# Side-chain swaps in a minibinder against a helix-turn-helix protein

The surface covered by the binder lay mainly on two helical stretches of its target, a helix-turn-helix DNA binding domain protein, and on the loop following the second. It mixed small hydrophobic side chains with polar and charged ones. The 92-residue minibinder met it chiefly with four beta strands.

Target sequence: MRATSDPLTDAENTELDEALQAVRRAEQALVRAQAHLNRTAGRIGSADRYGQKAAVGRRVGWSRQHVTTLANAYRAGELDQEESEAA

Starting binder: SREIVRAFRELAESAGAVSSGNNYLIRLSDGQLLSFLAAASSGPDGKIYMALQTEEPDDSPLMKASREAEKSGSREAYEDFLREMREFLRAQ

Predicted complex (target, then binder):
């Protein structure tokens, strides 16, 4: 005795929903980690010592230009928001 | 400049992005990840900060448009970048 379009049981649907939510939570953790890395690279790259941006770039595998963008965004206060979303 | 950043945010949202502050992450249909920062500073001549990270080749149209926008800072370059991002996401 099957419902009209019942290829999946309620238990199977719940199991899939939980798996989908787990994937979504992992994506959210990754974007938070990327935001933290961007802020950290921007902060260190904005230090008042020459060569810092190139050194950051060598460490994380980014161009000096990319690190310069992050340092400028950091100084503008545009990288501060990632911490509020961790809660 | 804020309208351009808002357009990038809206494009990311329509593509199913997750976000943390000004950082966005999109999972593409082939499992690859696209992430970017999109922000504009306050003030009358708000400066745009965009940093794009993909697995696309450095010489791909999307990555070229991203670098040209970052280099020039012009509205036209960011509008071209937005168009390339939209086409890239549509092709996924």
């Amino acid at each position: 005795m099957r419902a009209t379009s019942d290829p999946l049981t309620d238990a199977e649907n719940t199991e899939l929903d939980e798996a989908l939510q787990a994937v979504r939570r992992a994506e959210q953790a990754l974007v938070r980690a990327q935001a933290h890395l961007n802020r950290t690279a921007g902060r260190i790259g904005s230090a008042d010592r020459y060569g810092q941006k190139a050194a950051v770039g060598r460490r994380v595998g980014w161009s000096r230009q990319h690190v310069t963008t992050l340092a400028n965004a950091y100084r503008a206060g545009e990288l501060d928001q990632e911490e509020s979303e961790a809660a | 400049s804020r309208e351009i950043v808002r357009a990038f945010r809206e494009l990311a949202e329509s593509a199913g992005a997750v976000s943390s502050g000004n950082n966005y992450l999109i999972r593409l249909s082939d499992g690859q990840l696209l992430s970017f920062l999109a922000a504009a500073s306050s003030g009358p001549d708000g400066k745009i900060y965009m940093a794009l990270q993909t697995e696309e080749p450095d010489d791909s149209p999307l990555m070229k448009a991203s670098r040209e926008a970052e280099k020039s800072g012009s509205r036209e370059a960011y509008e071209d970048f937005l168009r390339e991002m939209r086409e890239f996401l549509r092709a996924q």

All structures and binding effects described here were computed rather than measured. Each mutant was made from, and compared with, the best design so far, called the incumbent. Swaps always refer to binder residues.

## S41->N

The binder's S41 sat in a loop and only grazed target E78. Swapping it for asparagine was predicted to be harmless but no help, and the starting design remained the incumbent. N41 was equally marginal against E78, which probably explains the lack of effect.

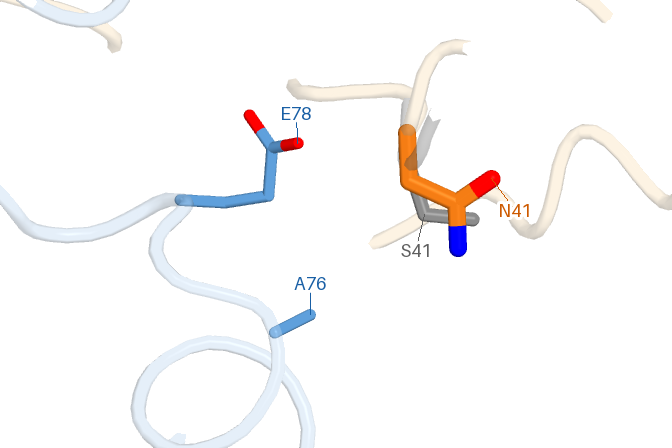
S41->N beside target A76 and E78, with the old side chain in gray, the new one in orange and target residues in blue. Throughout, dashed lines are the polar contacts of just the one model drawn; the text goes by what most predictions agree on, which may be fewer bonds.

## L37->S

L37, on the binder's third strand, rested against target L79. With serine there, predicted binding was far weaker, and the swap was dropped. The mutant could not be placed on the target with confidence, so its contacts are unknown. A small polar side chain presumably could not replace the leucine-to-leucine packing.

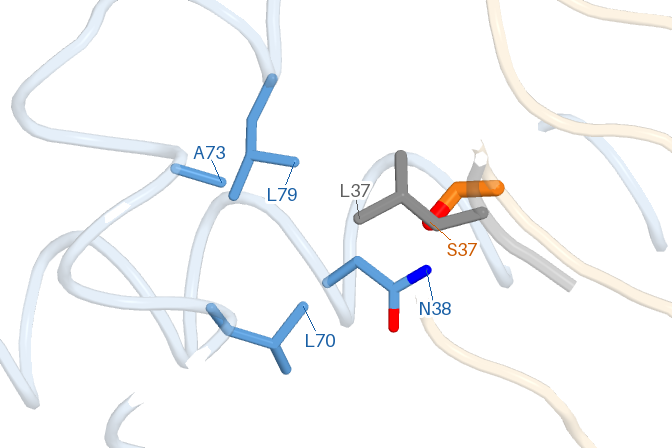
L37->S with target N38, L70, A73 and L79.

## S20->N and Y49->M

S20, on the first strand, lay against target V31 and R32, while Y49, on the fourth, covered target N72, A73, A76 and E78. The double swap to asparagine and methionine was predicted to be tolerated, without displacing the incumbent. N20 added target A35 to its contacts, and M49 lost only E78. The changes may have offset each other, or both may have mattered little.

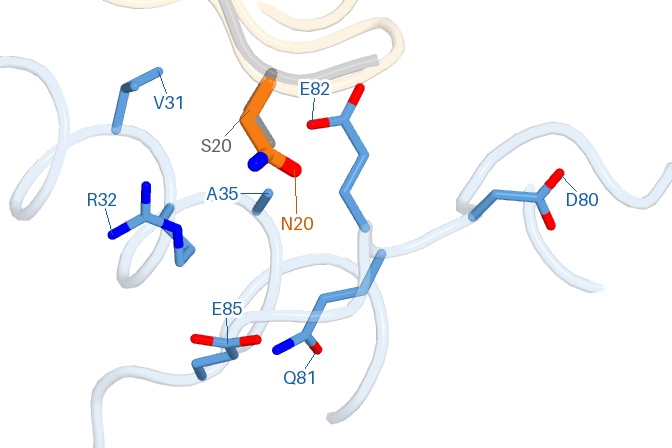
S20->N with target V31, R32, A35, D80, Q81, E82 and E85.

## N23->Q

On the second strand, N23 touched target A35 and hydrogen-bonded to target N38. The glutamine mutant was predicted to bind better and became the incumbent.

Q23 kept both contacts, packed against target V31 and Q34, and hydrogen-bonded to Q34. The binder's S35 also gained a hydrogen bond to Q34. Glutamine carries the same amide as asparagine on a chain one methylene longer, and that reach probably let it engage more of the helix.

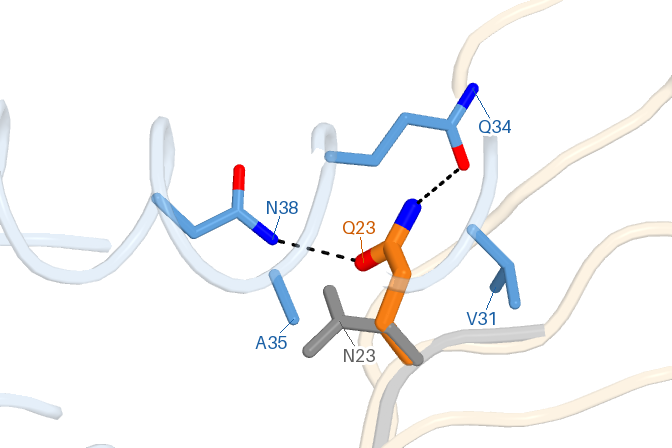
N23->Q with target V31, Q34, A35 and N38.

## Y49->F

This swap removed the hydroxyl from the ring lying across target N72, A73, A76 and E78. Predicted binding was about the same, and tyrosine stayed. F49 covered the same residues, suggesting that the hydroxyl contributed little.

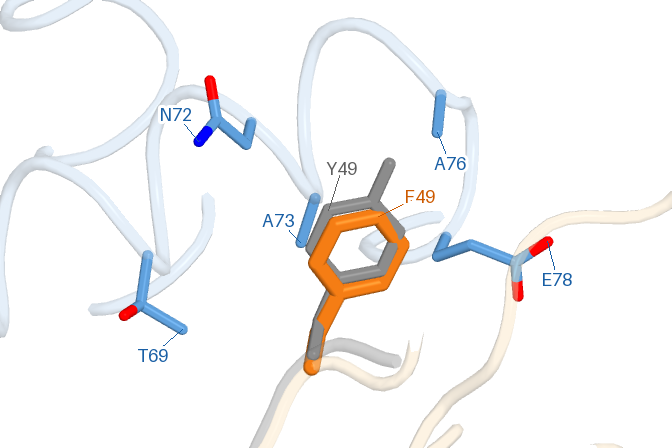
Y49->F with target T69, N72, A73, A76 and E78.

## S35->Y

S35, on the third strand, hydrogen-bonded to target Q34. Tyrosine here was predicted to be very damaging and was not kept.

Y35 packed against target V31 and Q34 and bonded to the backbone of target A35, but the binder's Q23 lost its hold on V31 and Q34. New hydrogen bonds also ran from binder N22 to target E78, and from binder Q53 to target Q34 and N38. The ring seems to have crowded out Q23, showing how added contacts can come at the expense of better ones.

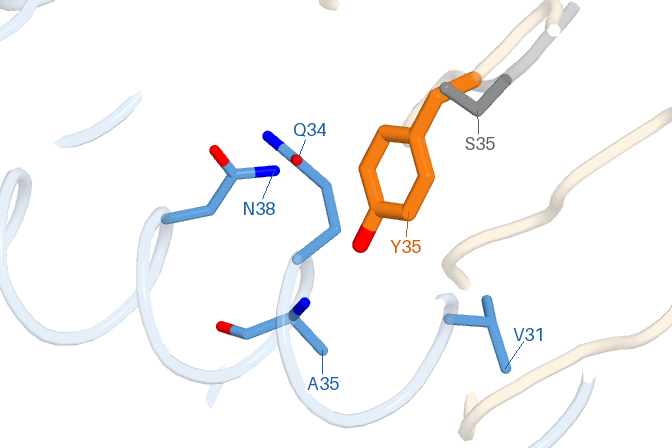
S35->Y with target V31, Q34, A35 and N38.

## L37->T

Threonine replaced the leucine that met target L79. The swap was expected to hurt, and leucine was retained. T37 formed a hydrogen bond to target N38 but gave up the L79 packing. Together with the serine mutant, this suggests that the position preferred a larger hydrophobic side chain to a short polar one.

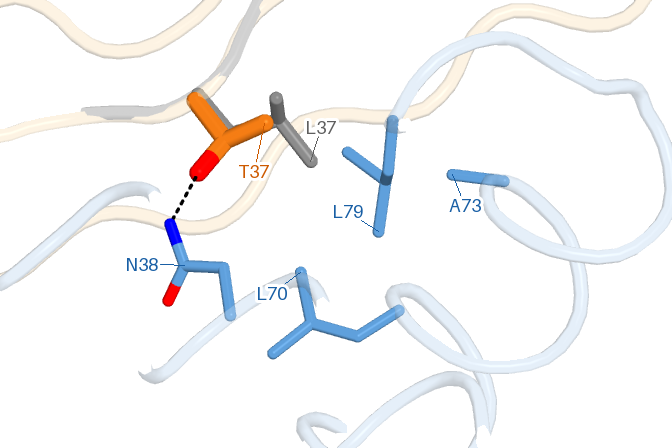
L37->T with target N38, L70, A73 and L79.

## S66->Y

S66, in the binder's second helix, had no lasting contact with the target. Tyrosine was predicted to be advantageous, and it joined Q23 in the incumbent. Y66 made no lasting contact either, and the binder's E70 lost its hydrogen bond to target T69. The contacts do not explain the gain.

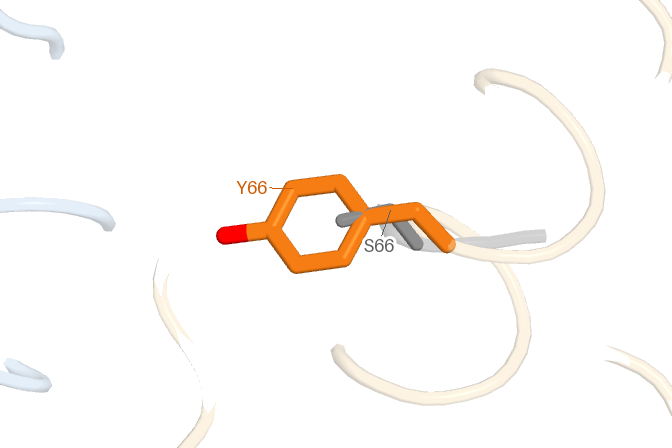
S66->Y, with no target residue near enough to draw.

## Y49->F alongside Y66

Phenylalanine was tried again in the new incumbent, where Y49 still covered target N72, A73, A76 and E78. The swap was predicted to be harmless, though it offered no advantage and was not adopted. F49 preserved that packing, again implying a dispensable hydroxyl.

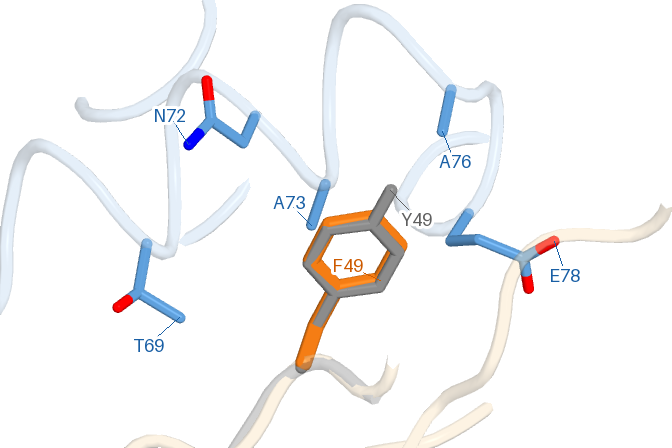
Y49->F beside target T69, N72, A73, A76 and E78.

## A17->Y

The loop residue A17 just brushed target R24. Its tyrosine mutant was predicted to bind much worse and was discarded. Y17 found no steady partner, and the binder's R27 stopped packing against target E27. The bulky ring may have disturbed the loop and shifted nearby interface residues.

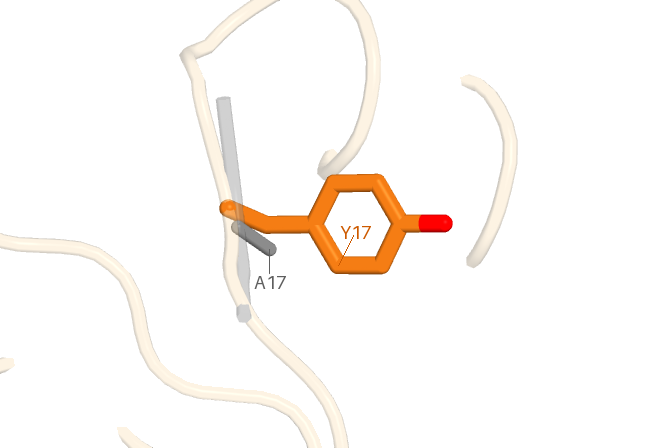
A17->Y, with no target residue close enough to show.

## N22->Y

From a binder loop, N22 hydrogen-bonded to the backbone of target E78. Tyrosine was expected to hurt badly, so asparagine stayed. No reliable model of the complex emerged. A plausible reason is that a large ring could not reproduce the compact amide's bond to the backbone.

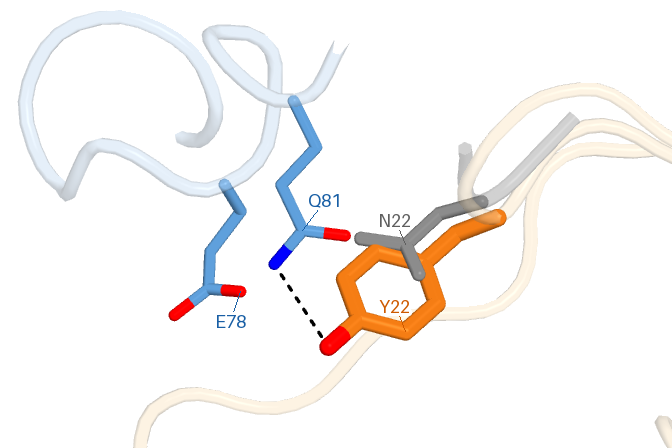
N22->Y with target E78 and Q81.

## L52->I

L52, on the fourth strand, made only glancing contact with target H66. Isoleucine left predicted binding essentially unchanged, and the incumbent stood. I52 was just as peripheral, so moving the side chain's branch point probably altered little at the interface.

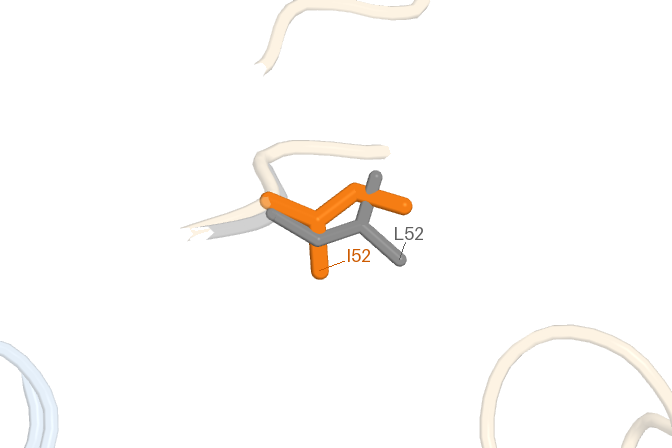
L52->I, with no target residue within drawing range.

## Q23->S

Q23 lay against target V31, Q34 and A35 and hydrogen-bonded to target Q34 and N38. Shortening it to serine was predicted to be very harmful, and glutamine was kept. S23 scarcely reached V31, A35 and N38, and the binder's S35 lost its bond to Q34. Serine, asparagine and glutamine together suggest that this position rewarded an amide with sufficient reach.

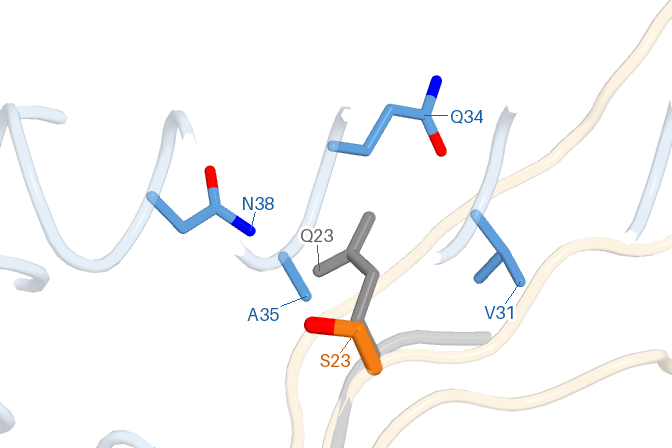
Q23->S with target V31, Q34, A35 and N38.

## Y24->T and S41->L

The binder's Y24, on the second strand, skimmed target V31, and S41 skimmed target A76 and E78. With threonine and leucine in their places, predicted binding was much weaker, and neither was carried forward.

T24 lightly touched target V31 and Q34, L41 packed against target A76, and binder V18 lost its packing with target R24. Removing the tyrosine might have unsettled the binder's sheet, but neither swap was tested alone, so the blame cannot be assigned.

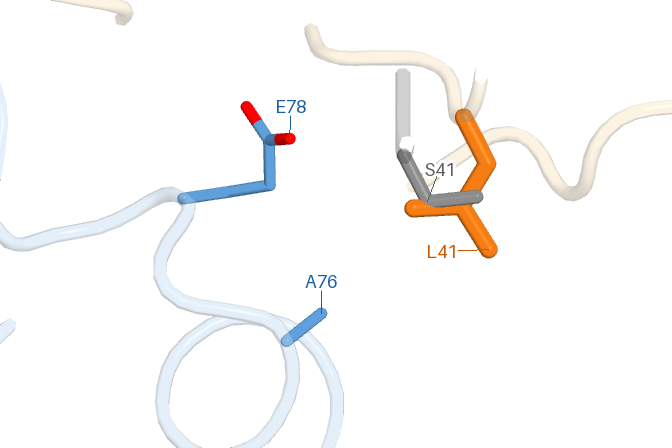
S41->L with target A76 and E78.

## Y49->F and A51->I

Both swaps fell on the fourth strand, where Y49 covered target N72, A73, A76 and E78, and A51 touched only target H66. The pair was predicted to be helpful, and both entered the incumbent.

F49 kept the ring's contacts, while I51 extended across target H66, T69 and L70. The binder's E70 no longer packed against target Q65. Because Y49->F alone had been neutral in the same background, the gain most likely came from isoleucine filling space that alanine left open.

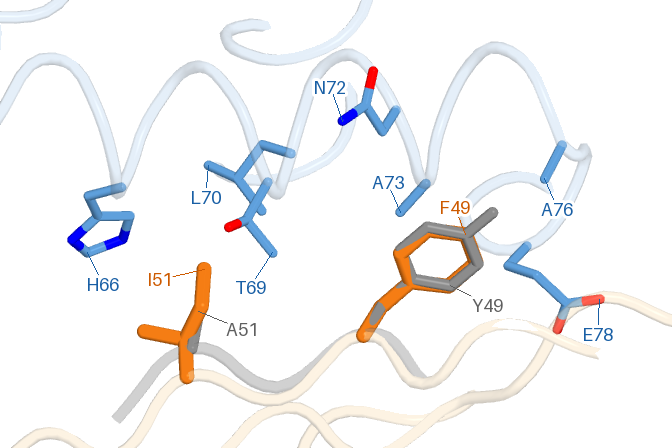
Y49->F and A51->I with target H66, T69, L70, N72, A73, A76 and E78.

## A17->K and N22->D

Charges replaced two loop residues: A17, at the edge of target R24, and N22, bonded to the backbone of target E78. This mutant was predicted to bind far worse and was set aside.

Its position on the target was too uncertain to assign contacts. Lysine might be repelled by R24, while aspartate lacks asparagine's hydrogen-bond donor and would bring negative charge near E78. Either swap, or both, could have been responsible.

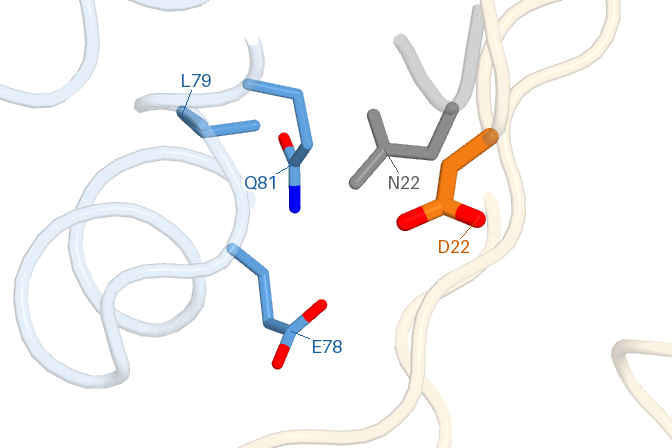
N22->D, with the mutant laid onto the earlier design's pose, beside target E78, L79 and Q81.

## F49->Y and I51->N

F49 covered target N72, A73, A76 and E78, and I51 spanned target H66, T69 and L70. Restoring tyrosine while introducing asparagine was predicted to be highly damaging, and the incumbent was unchanged.

Y49 added target T69 to the ring's contacts. N51 packed against H66 and T69 and hydrogen-bonded to the side chain and backbone of H66, but lost L70. Trading hydrophobic packing for a polar group that must shed water may have been costly, although this swap was not tested alone.

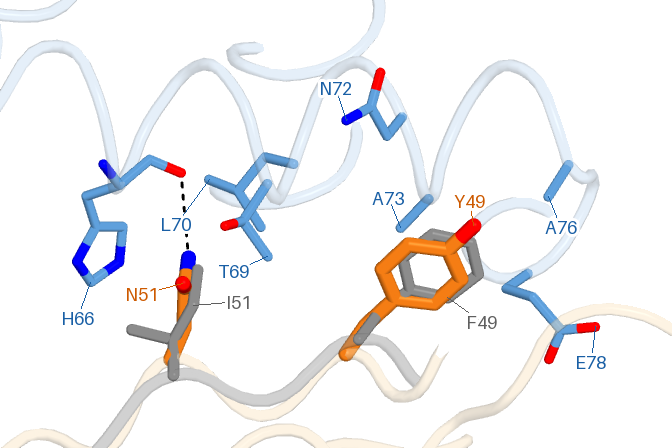
F49->Y and I51->N with target H66, T69, L70, N72, A73, A76 and E78.

## G21->S and I51->N

Asparagine again replaced the isoleucine against target H66, T69 and L70, now with serine at G21, a loop residue that grazed target Q81. The combination was predicted to be tolerated, about level with the incumbent, and was not adopted.

N51 made the same contacts as in the preceding mutant. S21 hydrogen-bonded to target R39 and the backbone of Q81, and binder E70 regained its packing with target Q65. These gains may have paid for losing isoleucine, or N51 may simply have fitted better beside F49 than beside Y49.

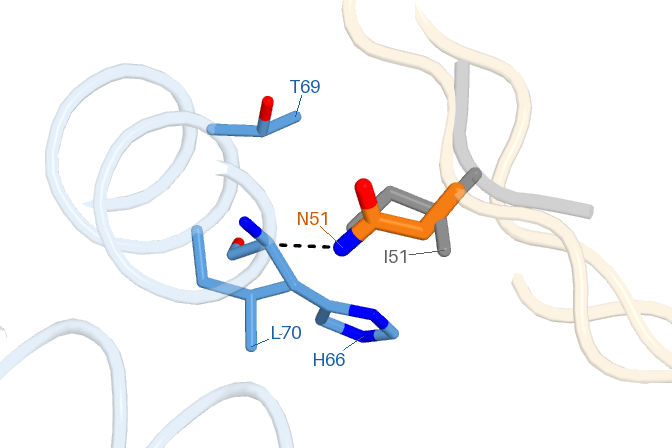
I51->N with target H66, T69 and L70.

## F81->L

F81, in the binder's third helix, made no persistent target contact. Leucine was expected neither to help nor to hurt, and phenylalanine stayed. L81 also lacked a steady target partner. Elsewhere, binder R2 formed a salt bridge with target E78 and binder E70 met target Q65, apparently without net benefit.

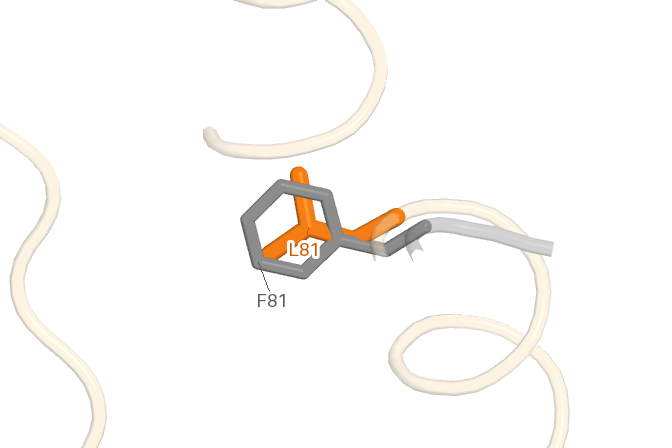
F81->L, with no target residue near enough to appear.

## The design with N23->Q, Y49->F, A51->I and S66->Y

The best design overall carried these four swaps. It was predicted to bind far better than the starting binder, and its interface was modelled with confidence.

Final binder: SREIVRAFRELAESAGAVSSGNQYLIRLSDGQLLSFLAAASSGPDGKIFMILQTEEPDDSPLMKAYREAEKSGSREAYEDFLREMREFLRAQ

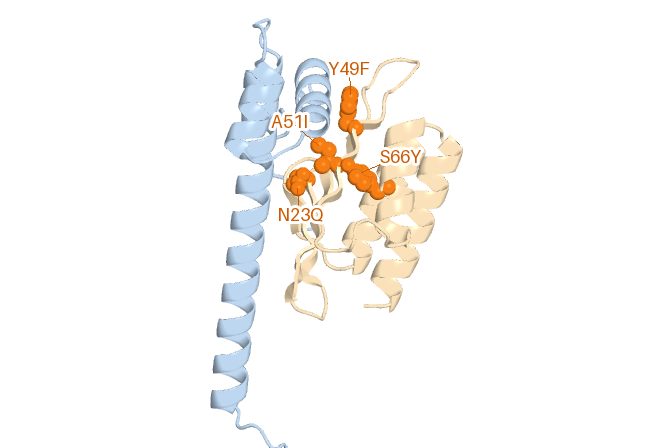
The whole final complex, with the target in pale blue, the binder in pale orange and side chains that differ from the start as orange spheres.

## What this target wants from a binder

Along the target helix from R24 to N38, the predictions favored glutamine at binder position 23, long enough to hydrogen-bond to target Q34 and N38, with a small neighbour at binder position 35. Binder V18, S20 and L25 packed around target V31, binder R27 formed a salt bridge with target E27, and the backbone of binder G16 bonded to target R24. Of these supporting residues, only S20 was varied.

On the target's other helical stretch, the predictions favored isoleucine at binder position 51, against H66, T69 and L70. Binder position 49 accepted either aromatic ring tried, and methionine in a double mutant. Toward the target's loop, the preferred binder residues were N22, for its bond to the E78 backbone, and the hydrophobic L37, although its packing with L79 was not among the final design's contacts. Binder Y66 was favored for reasons the contacts did not reveal.

The predictions argued against short polar residues at binder position 37, serine at 23, and tyrosine at 17, 22 or 35. They also disfavored the pairs K17 with D22, T24 with L41, and Y49 with N51. Extra hydrogen bonds were no guarantee of stronger predicted binding, and the favored interface swaps extended a side chain's reach while preserving the contacts it already made.